# Refining a minibinder against a polyketide cyclase

Target, a polyketide cyclase from Pseudomonadota: MFQALHQHLSGEFTLPLDIDSAYPLFTPSGETLWVPDWQPQYFHPANGHTSAGMVFSTGHGGETTLWTLADYDPASYRYCYVRVTPGSRLVQVAVSCQALDAANTRVCVSYTLTGLSEAGNVAIRDFATGYHAMLAEWRSLILAWRDSTGQP

Starting binder, 69 residues: GNRSLAFLLVFHFFYYGLSPEGLVKELKKRVKESGSSSIKEVVKEVLKFFDEMVGNEELKERFLEAVKE

In silico complex, binder last:
């Protein structure tokens, strides 16, 4: 009998950016600045402007993943994405930003993962082993982007 | 180069939550597209990143097995 794995992973890092500069980095268009080879296919809106309920896809490793921005709350500096890799796993990605001061932002990232198959359960376990290393790389990539633009 | 391509692959592996087989598929695709990288050298660099980032020897072994295909 198949039993879906269900896991919650969370972590945080700080960025030397004001909150209004940090927050947009976690939209699909914002990730173009720092996520290597980020190439979403936008379905709605077709131009990829960030909006609640937007739908896009990504494809890597022979998998197609469908995404929607299920919660978009700029007034509280939050996002919640839902992404599904059919037959494998469904993932909820929550990102929130909190000003530490005028020039520094805490970014909290949590993943809630549900397996849809035995292979999906394995992928979730593998993902969990590198979760914090992944978040460290998010910070590193964002800083590399900032340095490349000449921003202090 | 081989190191920068390996970083991309490992980052995608974690960011998208790929399987070892999916990582190898991406690796082979991108080495072919590069024209100047080799599978052997990129695999070496990926293993260095795995040693640095992941304490999961089972995952590393599954990746190496997938490379043989």
């Amino acid at each position: 009998m198949f039993q879906a794995l269900h896991q919650h992973l969370s972590g945080e890092f700080t960025l030397p950016l004001d909150i209004d500069s940090a927050y947009p980095l976690f939209t699909p268009s914002g990730e173009t600045l720092w996520v290597p080879d980020w190439q979403p296919q936008y379905f709605h809106p077709a131009n990829g402007h960030t909006s609640a309920g937007m739908v896009f896809s990504t494809g890597h490793g022979g998998e197609t993943t469908l995404w929607t921005l299920a919660d978009y709350d700029p007034a509280s500096y939050r996002y919640c994405y839902v992404r599904v890799t059919p037959g494998s796993r469904l993932v909820q990605v929550a990102v929130s930003c909190q000003a530490l001061d005028a020039a520094n932002t805490r970014v909290c990232v949590s993943y809630t993962l549900t397996g849809l198959s035995e292979a999906g359960n394995v992928a979730i376990r593998d993902f969990a082993t590198g979760y914090h290393a992944m978040l460290a790389e998010w910070r590193s990539l964002i800083l590399a982007w900032r340095d490349s633009t000449g921003q202090p | 180069g081989n190191r920068s391509l390996a970083f991309l692959l490992v980052f995608h592996f974690f960011y998208y939550g790929l399987s070892p087989e999916g990582l190898v598929k991406e690796l082979k695709k991108r080495v072919k597209e590069s024209g100047s990288s080799s599978i052997k050298e990129v695999v070496k660099e990926v293993l260095k990143f795995f040693d640095e980032m992941v304490g999961n020897e089972e995952l590393k072994e599954r990746f190496l097995e997938a490379v043989k295909e």

The target site combined a helical face (including D126, M134, E137, W138 and L141), strands bearing T58, H60, R83 and R89, and loops containing P36, W38 and G61. The binder's first helix lay across it, with further contacts from an adjoining loop and three other helices. All structures here were modelled, and every effect on binding was predicted from them rather than measured.

Each variant was built on the working design, the best so far, and compared with it. Mutations always refer to the binder.

## 1. L18M and M53F

The binder's loop residue L18 touched target H60 and G61, while M53, in helix 3, rested on target A133. Predicted affinity increased, and this variant became the working design. M18 kept only the H60 contact, and F53 stayed on A133. A rigid ring may cover that small alanine better, but the contacts did not reveal which mutation helped.

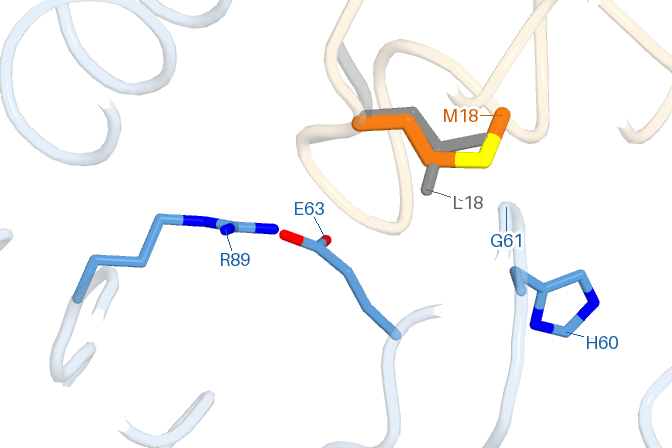
L18M near target H60, G61 and R89, with the old side chain gray, the new one orange and target residues blue. The close-ups each come from a single predicted structure, whose polar contacts are dashed; some don't hold up in repeat predictions, and the text doesn't count them.

## 2. V54R and R62Y

Binder V54 grazed target T129 and G130, and R62, in helix 4, formed a salt bridge with target D126. The pair was computed to be highly unfavorable, and the binder could not be placed reliably. Tyrosine cannot supply the bridge's positive charge, and arginine may have been too bulky at 54.

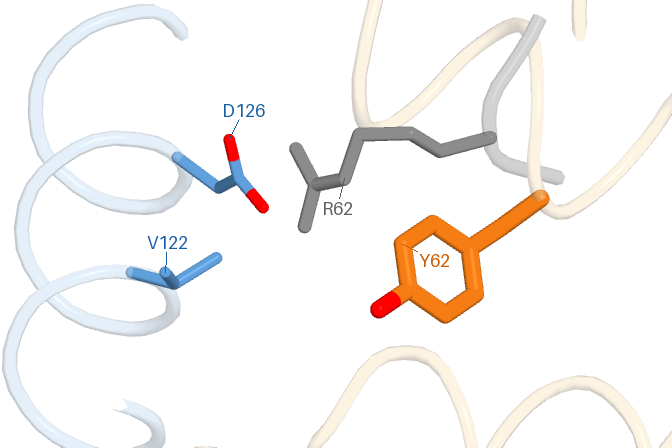
R62Y with target V122 and D126.

## 3. F14Y and Y15N

In binder helix 1, F14 lay against target G130 and M134. Y15 hydrogen-bonded to target E31 and contacted W38 and W138. Predicted affinity fell sharply, leaving no dependable model of the complex. Asparagine probably could not reach the tyrosine's partners, though the hydroxyl added at 14 may also have mattered.

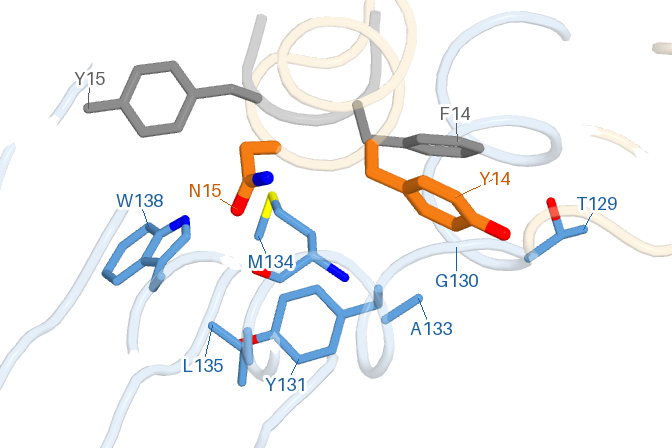
Y15N and F14Y overlaid on the working design's pose, near target G130, M134 and W138.

## 4. Y16E and G17D

Binder Y16 nestled against target W38, T58 and H60, and both it and G17 made backbone hydrogen bonds to target R89. The mutations were predicted to weaken binding greatly. D17 gained salt bridges to target R83 and R89 and touched F127, but E16 retained only its backbone bond. The new charge pairs apparently could not repay the loss of the ring.

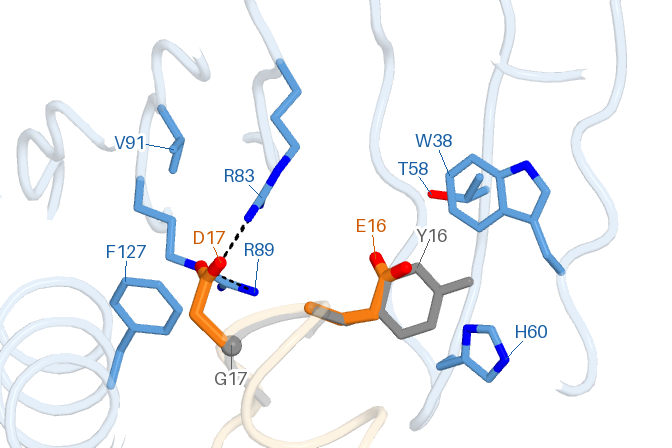
Y16E and G17D among target W38, T58, H60, R83 and R89.

## 5. F14N and G17A

Binder F14 covered target G130 and M134, while G17 offered only its backbone to R89. Predicted affinity was essentially unchanged, so the working design stayed. N14 still touched M134, A17 kept the backbone bond and reached target F127, and binder Y15 gained a backbone hydrogen bond to target R83. Either the ring at 14 was dispensable or these gains offset its loss.

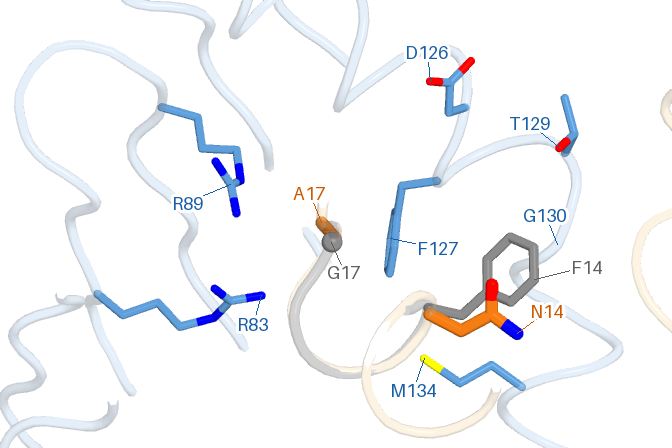
G17A and F14N with target R83, R89, F127, G130 and M134.

## 6. Y16M and G22S

The binder's Y16 ring met target W38, T58 and H60, whereas G22, in helix 2, only brushed target G61. This variant was computed to be strongly unfavorable, with an uncertain binding mode. Methionine is hydrophobic but lacks a flat aromatic face, which may have mattered here. Serine at 22 could also have crowded the target's loop.

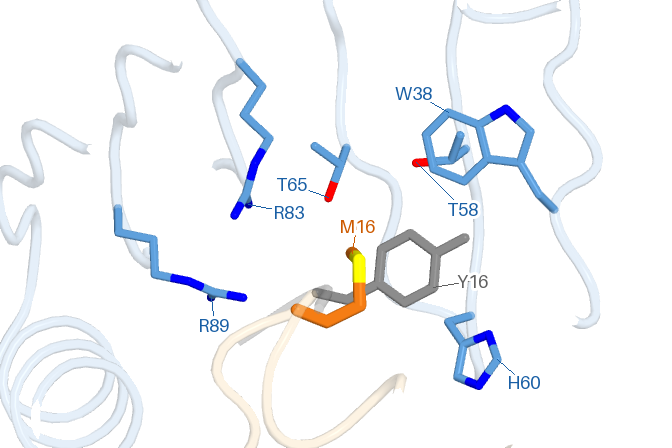
Y16M beside target W38, T58 and H60.

## 7. F14Y and M18L

Binder F14 sat on target G130 and M134, and M18, here returned to leucine, touched H60. Predicted affinity dropped steeply, and no convincing arrangement emerged. Because the starting design had accommodated L18, suspicion fell on Y14. Asparagine had been tolerated there alongside A17, so the likelier problem was extra length rather than polarity alone.

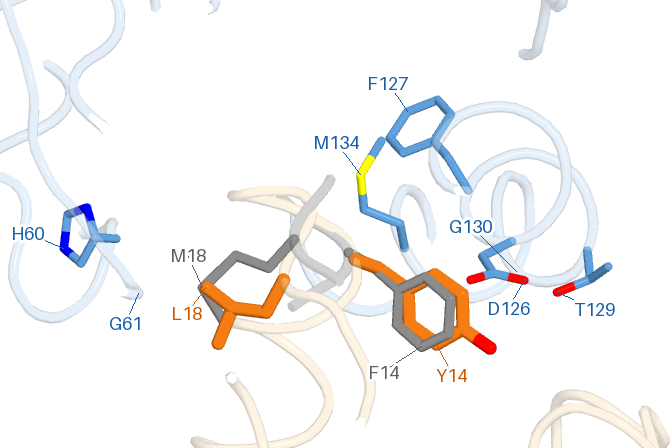
F14Y and M18L with target H60, G61, G130 and M134.

## 8. F11L and F13Y

Binder F11 was lodged among target P36, E137, W138 and L141, while F13 made glancing contact with D126. The pair was predicted to weaken binding severely, and the binder's position became uncertain. Leucine may have underfilled the largely nonpolar pocket, although a contribution from Y13 could not be excluded.

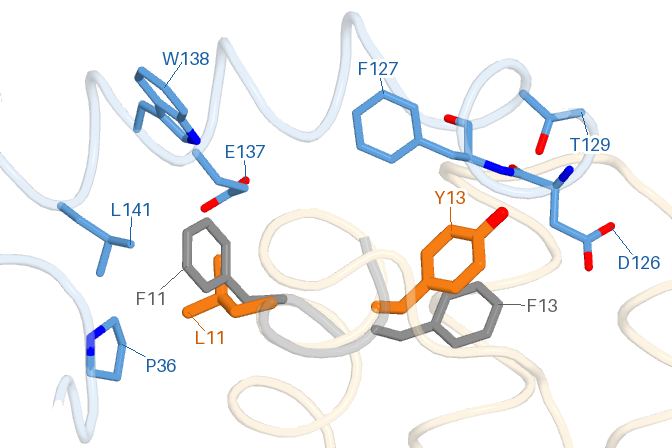
F11L and F13Y overlaid on the working design's pose, with target P36, D126, W138 and L141.

## 9. Y15A and G17E

Binder Y15 linked target E31, W38 and W138, and G17 bonded to R89 through its backbone. Predicted affinity decreased. A15 merely skimmed target R83 and M134, while E17 formed salt bridges with R83 and R89 and touched F127.

Elsewhere, binder F11 reached target V35, but Y16 lost target T58, E26 lost its hydrogen bond to target G61, and binder E58 approached the like-charged target D126. Again, salt bridges seemed insufficient to replace an aromatic anchor.

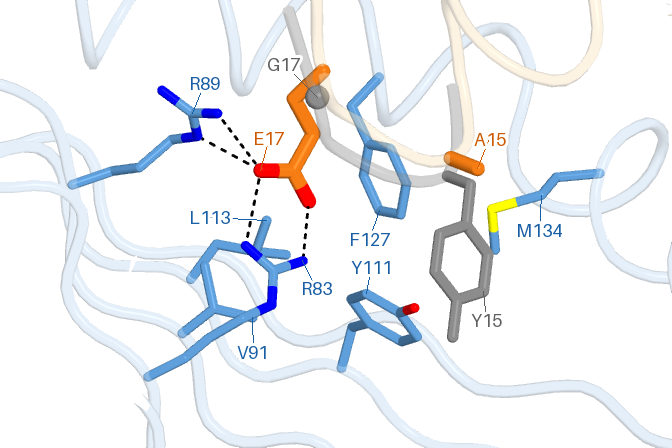
G17E and Y15A near target R83, R89, F127 and M134.

## 10. F11Y and G17A

Binder F11 occupied the pocket by target P36 and W138, and G17 made its backbone bond to R89. The combination was computed to be very unfavorable and yielded no trustworthy complex. Since A17 had been tolerated in variant 5, Y11 was the likelier cause, perhaps because its hydroxyl found neither room nor a partner.

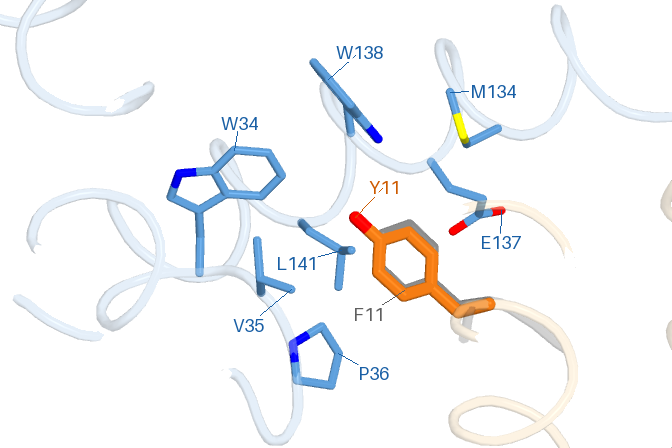
F11Y with target P36, E137, W138 and L141.

## 11. F11W and Y16Q

Binder F11 contacted target P36, E137, W138 and L141, while Y16 contacted W38, T58 and H60. A large decrease in affinity was predicted, with no well-defined binding mode. Tryptophan may have overfilled one pocket while glutamine left the other without a ring, but their effects could not be separated.

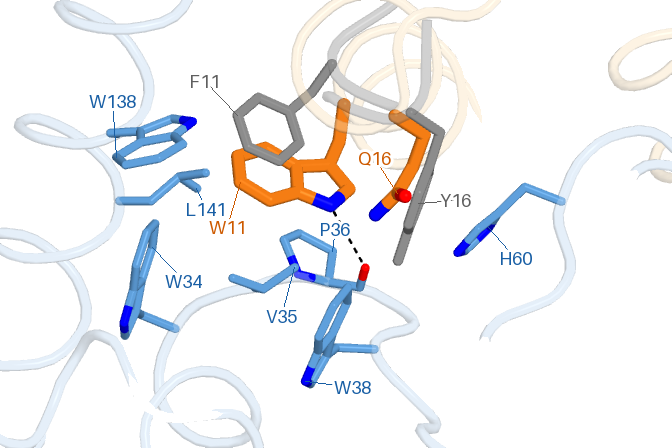
F11W and Y16Q among target P36, W38, H60, W138 and L141.

## 12. Y16S and E26L

Binder Y16 lay beside target W38, T58 and H60, and E26, in helix 2, hydrogen-bonded to the backbone of target G61. Predicted affinity declined drastically, and the binder could not be positioned with confidence. Serine is too small to replace the ring's contacts, and leucine's side chain cannot hydrogen-bond, so both may have contributed.

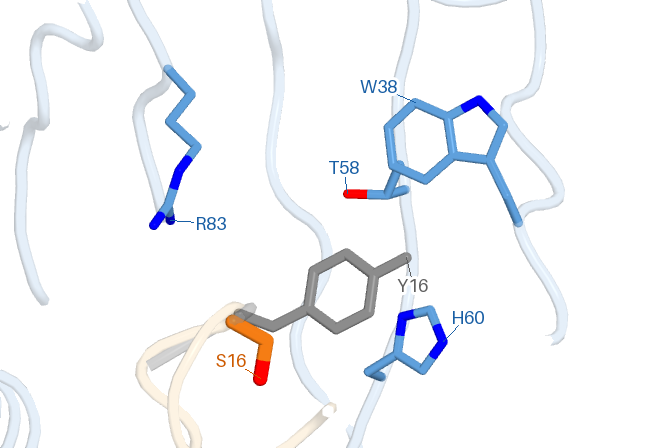
Y16S overlaid on the working design's pose, near target W38, T58 and H60.

## 13. Y16F and F50L

Binder Y16 leaned on target W38, T58 and H60, while F50, in helix 3, had no consistent target contact. The pair was predicted to strengthen binding and was carried into the working design. F16 preserved those contacts and the backbone bond to R89, suggesting that the ring mattered and the hydroxyl was expendable. L50 made no steady contact either, but could have helped through the binder's own fold.

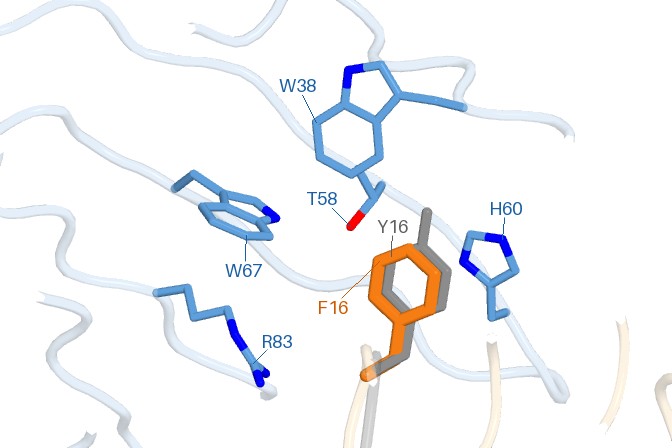
Y16F with target W38, T58, H60 and W67.

## 14. L8R and Y15H

Binder L8 touched target P36, and Y15 bonded to E31 while contacting W38 and W138. The variant was computed to be markedly unfavorable. R8 still met P36, but H15 retained only W138. Binder H12 gained contact with target D37 but lost a hydrogen bond to H60, and F16 lost target T58. Histidine was probably too short to span the tyrosine's partners, though R8 may have shared responsibility.

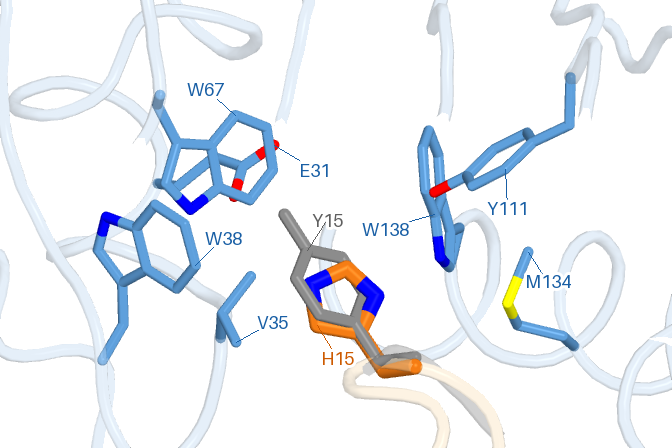
Y15H near target E31, W38 and W138.

## 15. F16H and G22L

Binder F16 fitted against target W38, T58 and H60, while G22 lay at the fringe of G61. These mutations were predicted to weaken binding substantially, and the modelled placement was unreliable. Histidine's smaller, more polar ring may have suited the pocket poorly, or leucine may have crowded the target's loop.

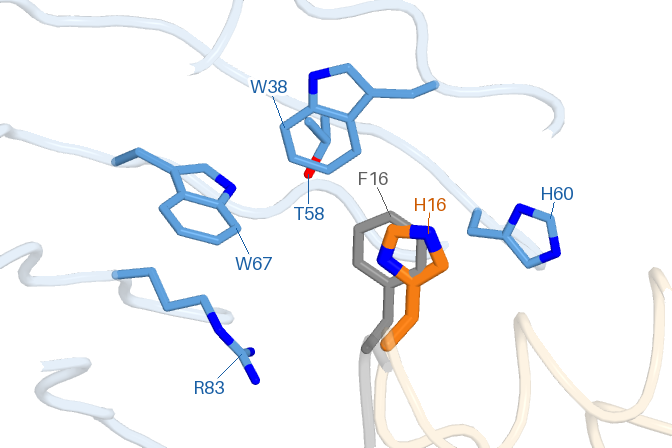
F16H beside target W38, T58 and H60.

## 16. G1S and V54S

Binder G1 had no persistent target contact, and V54 by now rested against target T129. Predicted affinity increased, making this the working design. S1 formed no lasting contact and S54 stayed on T129, while binder E26 gained packing against target G61 and F53 reached M134. A smaller residue at 54 may have let helix 3 settle closer, consistent with the poor result involving arginine, though neither mutation was tested alone.

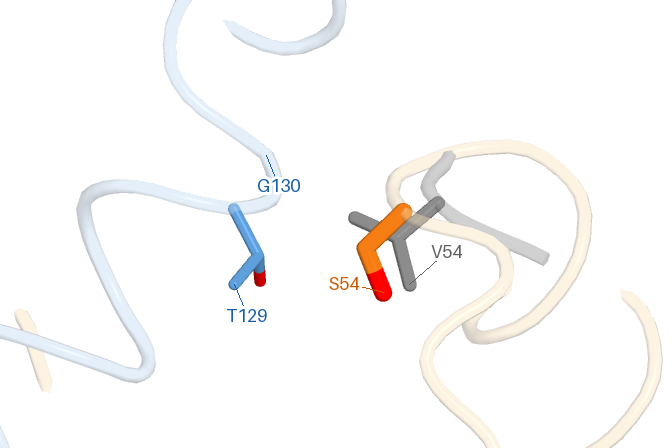
V54S with target T129 and G130.

## What the target wants from a binder

The best design overall carried G1S, Y16F, L18M, F50L, M53F and V54S. Its interface was modelled confidently, and its predicted affinity was far above the starting design's.

Final binder: SNRSLAFLLVFHFFYFGMSPEGLVKELKKRVKESGSSSIKEVVKEVLKFLDEFSGNEELKERFLEAVKE

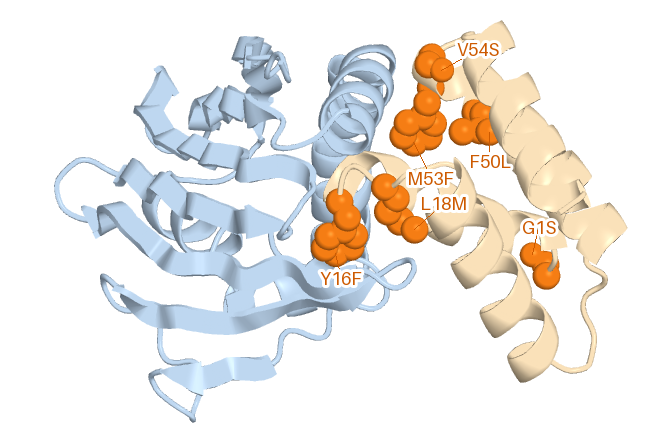
The final complex, with the target pale blue, the binder pale orange and side chains that differ from the start as orange spheres.

The predictions favored three aromatic anchors on binder helix 1: F11 against target P36, W138 and L141; Y15 reaching target E31, W38 and W138; and phenylalanine or tyrosine at 16 against target W38, T58 and H60. Around them, the best design kept nonpolar binder residues F7, L8 and F14, hydrogen bonds from H12, G17 and E26, and salt bridges from binder R30 and R62 to target D37 and D126. Flexible M18, aromatic F53 and small S54 featured in favorable variants.

Since mutations came in pairs, individual preferences remained inferences. The predictions argued against replacing F11 or Y15, putting a nonaromatic residue or histidine at 16, lengthening F14 to tyrosine, enlarging G22, or trading an aromatic anchor for salt bridges at 17.